Biochemist: The target is a bacterial phosphoadenosine phosphosulfate reductase: MTRHILGLSGGKDSTALAILMHKEVPQMEYFFCDTGKELPETYEYLERIKARLGIKIEYLNAERDFDHWLEVFNGVLPSPRVRWCTRKLKIEPLEKFVGDDKAISYIGIRADENREGYVSAQPNIYPIYPFKERSLIKADILQILDESGIGLPSYYEWRSRSGCSFCFFLA

The starting design is a 72-residue minibinder: MSEEKKERLHQLLNLVAIVLEEAEDPEESANFVEYLLKKPGSPAYIAVRAFMASLSEEDREEVIRILKERAQ

Structure prediction before any mutation:
């Protein structure tokens, strides 16, 4: 049986993808690559997503100690090791989660972007891009978030004089 | 660096990774830099350096322009 998986990053695009797909794919498995050292704001946003969508999120172990991060950012920035952290923190936990199962991975890359996202080279994991398939751009993603009542995480919001949702559309 | 500051830096760098993995426009990146600088008791400048250094040159320049404009 083919698994359907969606990685939540704690960011806005993957959240909008979950909102878009959760009724269409009731068998979707949601995961978050959890370092154990995320800011409280990120865990709070994930809890809001769970509550509003009525979904479960599998928290995959992506722990790395501080010495690992020190090596990455020891004054050598930008460095190739940022890419290595992406592989170790995002792709490898996904591959362990799937194992040898056939899986469709739902990738939250927008139609106005020119990148592939977190893509495993494993032959049993097949990426699809619902936002690209439906020609959804950033404005559509932001509308999806607003209409759901989930909105943006605190680290994405632009402050305004009159309020966030209305001013968001004016900006 | 104290153990508390190391833990906080680790948390901030994990957040930087989240934001970098999604394509953000320079306005949102500027918002994120301001967010990082508001975090109390943290080595926020290291996280800001990591974030800014990971942007394209074009995006970094635009973020700097926006932040300067906001400071006026």

Where do they meet?

Structural biologist: The binder's first helix runs from the target's F66, W69 and F73, past K37 and L39, toward K12. The following loop and second helix reach the target's E113, K138, Y155, Y156 and W158. Every structure and outcome here is computed, not measured. Each candidate is compared with the incumbent, the best design so far.

Biochemist: Suppose the binder carries A23I. Is it predicted to bind more poorly?

Structural biologist: Yes, more poorly. The binder's loop alanine rests against the target's E113, and with isoleucine no reliable complex emerges. A branched, greasy side chain may fit badly in this charged spot.

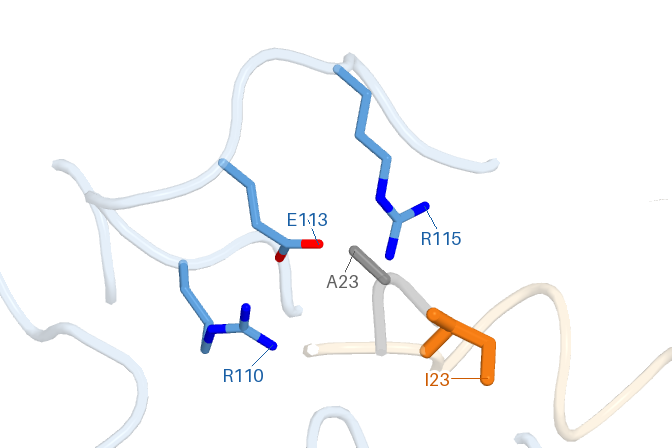
A23I laid onto the incumbent's pose near target R110, E113 and R115, with the old side chain gray, the new one orange and target residues blue. Here and below, any dashes link polar atoms that lie close in one sampled model; the text follows the consensus of the predictions, so the two can differ.

Biochemist: Does E28D+Y35V make the predicted binding weaker?

Structural biologist: Yes, weaker, with no dependable pose. In the binder's second helix, E28 forms a salt bridge with target K138, while Y35 hydrogen-bonds to target E41 and lies against Y155. Aspartate shortens the reach and valine removes the ring and hydroxyl; either could be responsible.

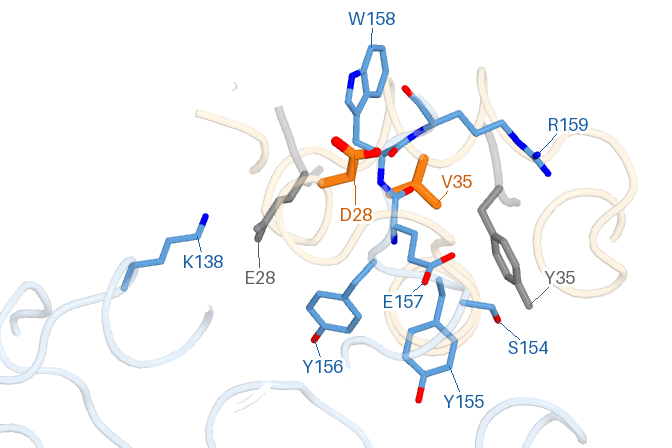
E28D+Y35V overlaid on the incumbent's pose, with target K138 and S154 through R159.

Biochemist: Which way does E27G shift the expected affinity?

Structural biologist: Downward, and the binder's placement becomes uncertain. Its E27 has no lasting target contact, so contacts don't explain this. Glycine may loosen the second helix.

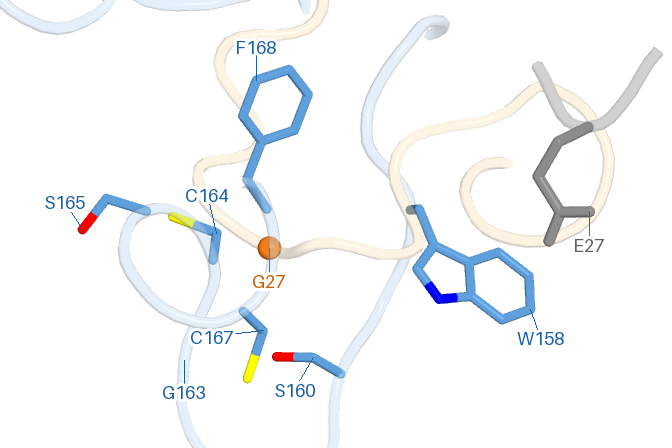
E27G overlaid on the incumbent's pose, with target W158, S160, C164 and F168.

Biochemist: Does N14Q+K39L give stronger predicted binding than the incumbent?

Structural biologist: No, it weakens, and no convincing arrangement remains. The binder's first-helix N14 hydrogen-bonds to target T35 and the K37 backbone, a geometry that a longer amide may miss. Leucine also removes the salt bridge from the binder's loop residue K39 to target E41, so the blame can't be assigned.

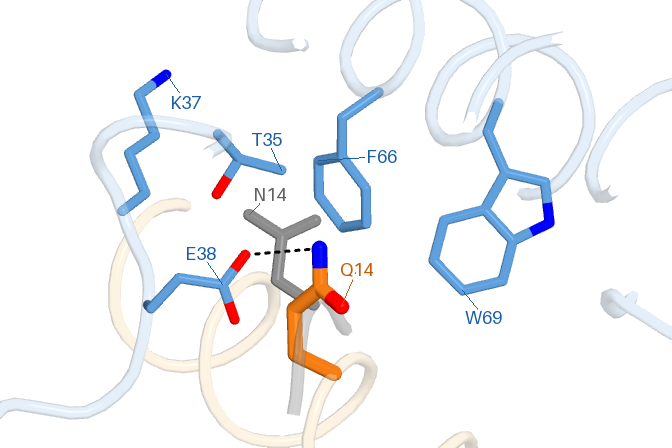
N14Q beside target T35, K37, E38, F66 and W69.

Biochemist: Would L13R+F32N help or hurt the modelled interaction?

Structural biologist: Hurt. The binder's L13 nestles against target W69 and F73, while its F32 only grazes target Y155. Both become polar, and the docking turns unreliable. A charge against those rings could be costly, but so could losing a phenylalanine that may support the binder's fold.

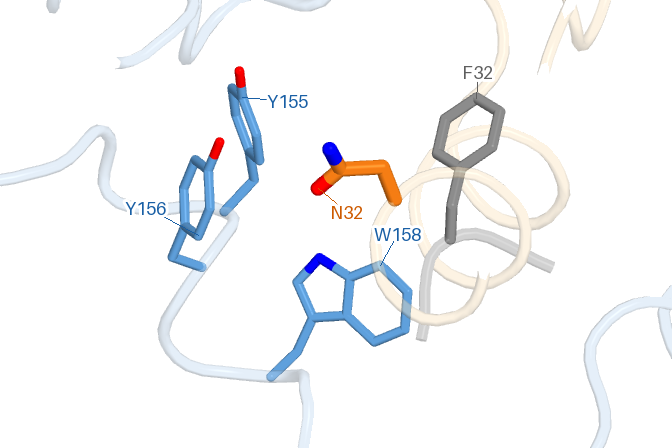
F32N near target Y155, Y156 and W158.

Biochemist: What is the predicted effect of Q11W+I18R on binding?

Structural biologist: Negligible. In the binder's first helix, W11 keeps glutamine's contacts with target K37 and E38 but loses L39. Binder I18 sits against target G10; arginine instead reaches the target's F32, L89 and C33 backbone and forms a salt bridge with E38. The binder shifts, gaining contact with target W84 and W158 while its E7 leaves target K37 and its H10 leaves F66. Gains and losses seem to cancel.

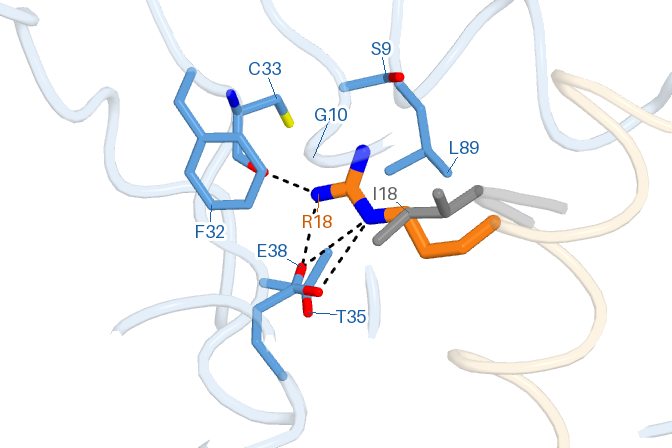
I18R among target G10, F32, C33, E38 and L89.

Biochemist: Suppose E28Q is present. Should we expect a poorer binder?

Structural biologist: No, it is predicted to be about as good. The neutral amide merely brushes target K138, the pose moves, and binder E24 loses its hydrogen bond to target Y156. The salt bridge from position 28 therefore looks dispensable.

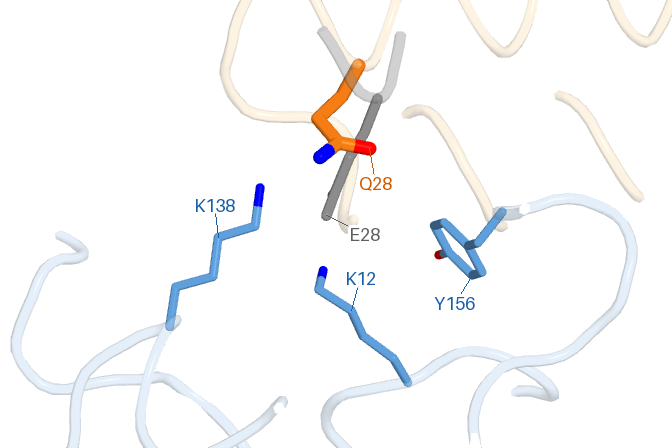
E28Q with target K12, K138 and Y156.

Biochemist: Does E28Y+E34A weaken the computed binding?

Structural biologist: Yes, and the complex is left unresolved. Since glutamine is tolerated at binder position 28, losing the K138 salt bridge is unlikely to be the whole cause. Tyrosine's bulk may matter, or the loss of binder E34, though that only skims target W158.

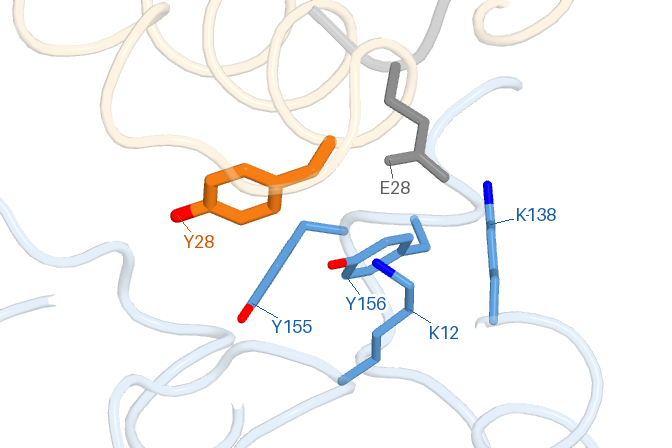
E28Y with target K12, K138, Y155 and Y156.

Biochemist: In which direction does E27D move affinity?

Structural biologist: It likely drops, with no trustworthy pose. The charge is conserved and binder E27 has no stable partner on the target, so contacts offer no answer. Aspartate, like glycine, favors helices less than glutamate does, which could account for both results.

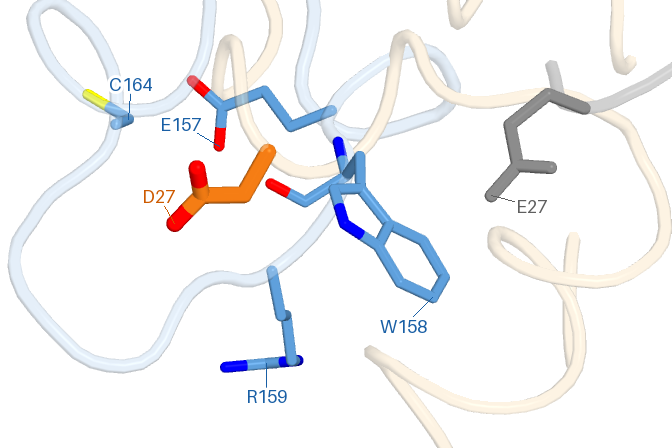
E27D overlaid on the incumbent's pose, with target E157, W158, R159 and C164.

Biochemist: Is L13Q expected to bind more strongly than the incumbent?

Structural biologist: No, predicted binding weakens, and the binder finds no clear seat. Here the mutation stands alone, putting a polar amide where leucine meets target W69 and F73. I infer that this aromatic patch suits leucine's nonpolar shape.

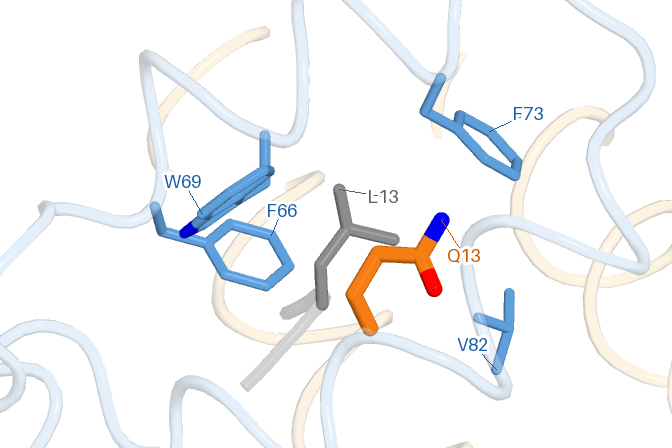
L13Q facing target F66, W69, F73 and V82.

Biochemist: Would E7W+Q11Y help or hurt?

Structural biologist: Hurt, by prediction, leaving the binding mode undefined. Binder E7 forms a salt bridge with target K37, and binder Q11 lies along target K37, E38 and L39. Two rings may crowd this largely charged stretch, although the earlier candidate with W11 holds its ground, so a ring at 11 isn't necessarily harmful.

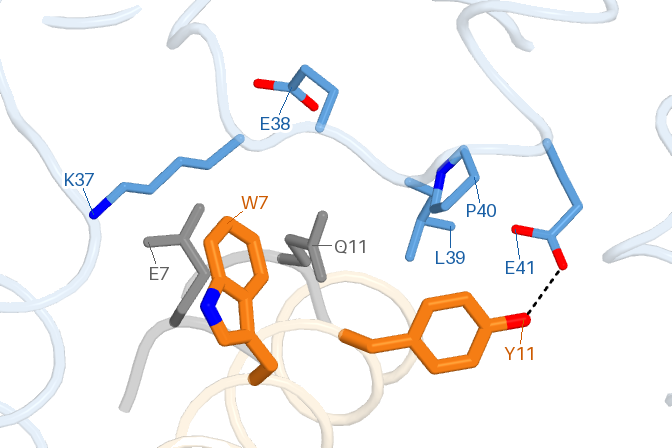
E7W+Q11Y beside target K37, E38, L39, P40 and E41.

Biochemist: How would you sum up the modelled binding effect of H10I+E22D?

Structural biologist: Improvement. Isoleucine gives up the binder histidine's hydrogen bond to target W69 but still contacts K37, F66 and W69, and binder L13 gains target W84. At the end of the first helix, E22 hydrogen-bonds to target S9, Y156 and the K12 and D13 backbone, but sits near D13's negative charge. The shorter D22 only lightly meets target K12 and R110. Nonpolar packing or eased repulsion could outweigh the lost bonds, but neither mutation is isolated. Both carry forward in the new incumbent.

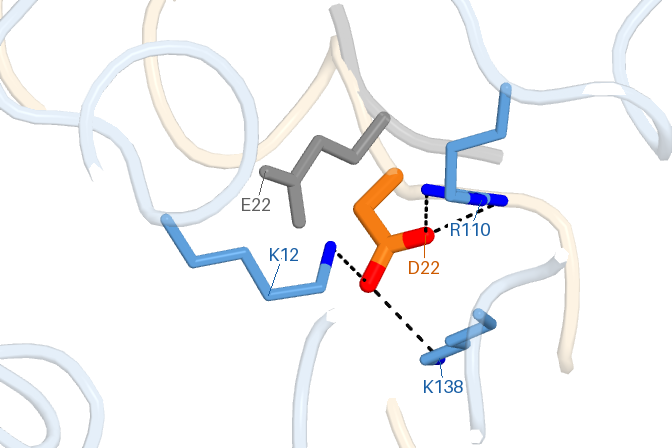
E22D near target K12, R110 and K138, with the old binder laid onto the new pose.

Biochemist: Suppose we add E24W. Does the predicted binding get poorer?

Structural biologist: No, far better. In the incumbent, the binder's loop residue E24 forms a salt bridge with target R110 but lies near the acidic D112 and E113. Tryptophan instead settles against target K12, Y156, W158 and R159. It plausibly escapes repulsion while burying its broad ring among aromatics and the long stems of basic side chains. Binder L13 also gains target W69, L20 gains target V82, and D22 bonds to the target's D13 backbone, though Q11 loses target E38. This becomes the incumbent.

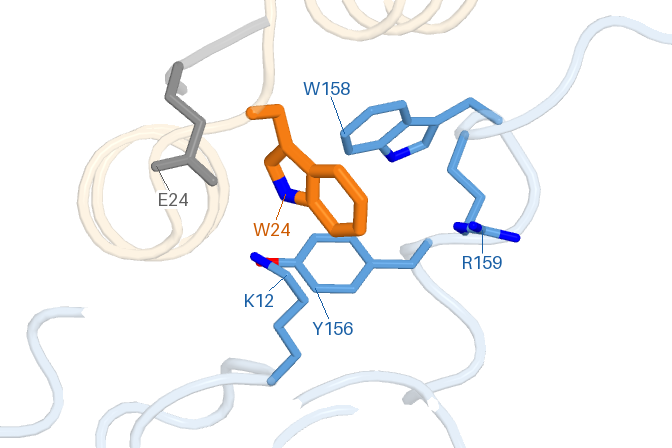
E24W among target K12, Y156, W158 and R159, with the old binder laid onto the new pose.

Biochemist: Does A23Q+N31S make it a weaker binder in the prediction?

Structural biologist: Yes, much weaker. Binder A23 now makes a backbone hydrogen bond to target R110 and touches E113; glutamine hardly engages either. Binder N31 lies against target W158 and R161 and bonds to the R159 backbone, whereas the shorter serine just grazes W158 and F166. The pose shifts, pulling binder L20 from target V82 and binder D22 from target D13 and Y156. Either mutation could start that movement.

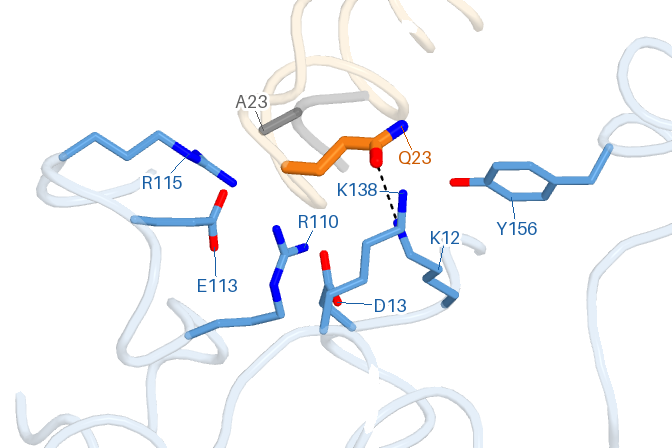
A23Q with target K12, R110, E113, R115 and Y156.

Biochemist: Where does L13M+F32D send the expected affinity?

Structural biologist: Sharply downward, with no credible complex. Binder L13 rests on target W69, and binder F32 now rests on target W158. Methionine stays nonpolar, so I suspect the swap of a ring for a charge at 32 more, but the pair doesn't prove it.

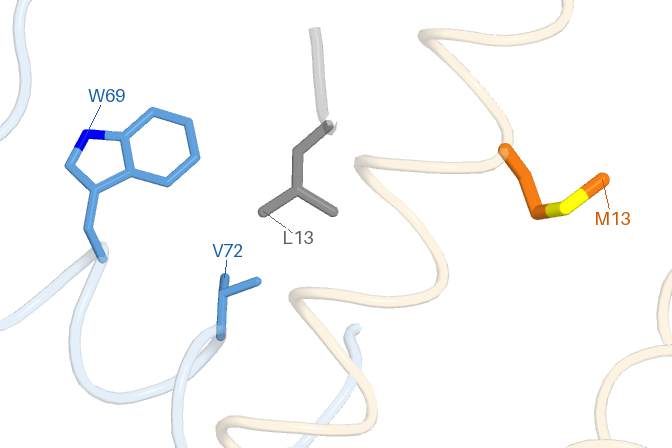
L13M overlaid on the incumbent's pose, with target W69 and V72.

Biochemist: Does A23Q+F32D bring stronger computed binding than the incumbent?

Structural biologist: No, it weakens greatly, and the binder can't be placed with confidence. The mutations disturb both the loop against target R110 and E113 and the ring against target W158. Each also appears in another poor candidate, but never alone.

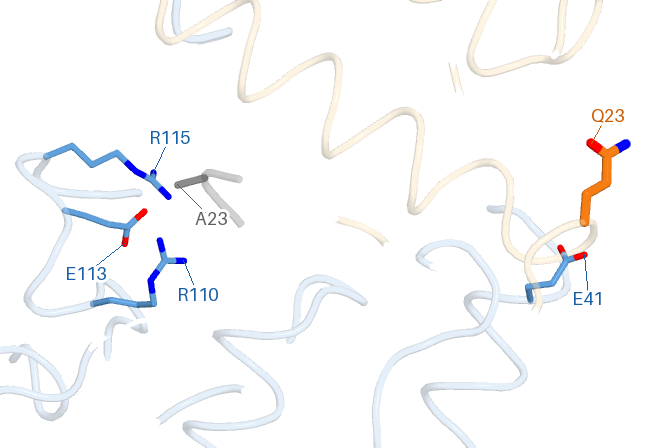
A23Q overlaid on the incumbent's pose, with target E41, R110, E113 and R115.

Biochemist: Would I10V+A23Q help or hurt the predicted interaction?

Structural biologist: Hurt, badly. The smaller valine at binder position 10 keeps target K37 but trades W69 for F66. Binder Q23 keeps the backbone bond to target R110 and contacts E113 and R115, while binder L20 loses target V82. These modest changes don't fully explain so large a drop. Every candidate enlarging A23 fares worse, which suggests a small residue suits the loop, though only isoleucine is tested alone.

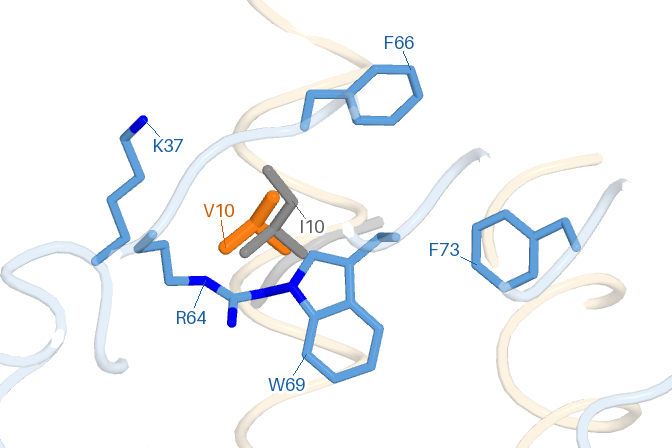
I10V with target K37, R64, F66, W69 and F73.

Biochemist: Which design is best overall?

Structural biologist: The one carrying H10I+E22D+E24W, predicted to bind far better than the start, with a confidently modelled interface: MSEEKKERLIQLLNLVAIVLEDAWDPEESANFVEYLLKKPGSPAYIAVRAFMASLSEEDREEVIRILKERAQ

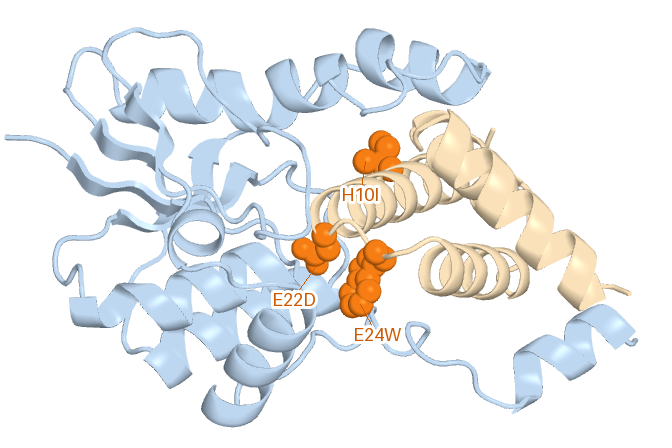
The final complex, with the target pale blue, the binder pale orange and side chains that differ from the start as orange spheres.

Biochemist: So what does this target want from a binder?

Structural biologist: The predictions most clearly favor tryptophan over glutamate at binder position 24, against target K12, Y156, W158 and R159. They favor leucine at 13 and, with less certainty, isoleucine at 10, both on target W69. Aspartate at 22 comes paired with that isoleucine and, in the final model, hydrogen-bonds to target Y156 and the K12 and D13 backbone. Position 23 appears to need a small residue beside target R110 and E113.

The binder's N14 amide bonds to target T35 and K37, while its N31, F32 and Y35 gather around target W158. These look worth keeping, though each is changed only alongside another mutation. The charge at 28 seems optional. The predictions argue against polar residues at 13 or 32, bulk at 23, and glycine or aspartate at 27, where even a residue with no steady target contact matters.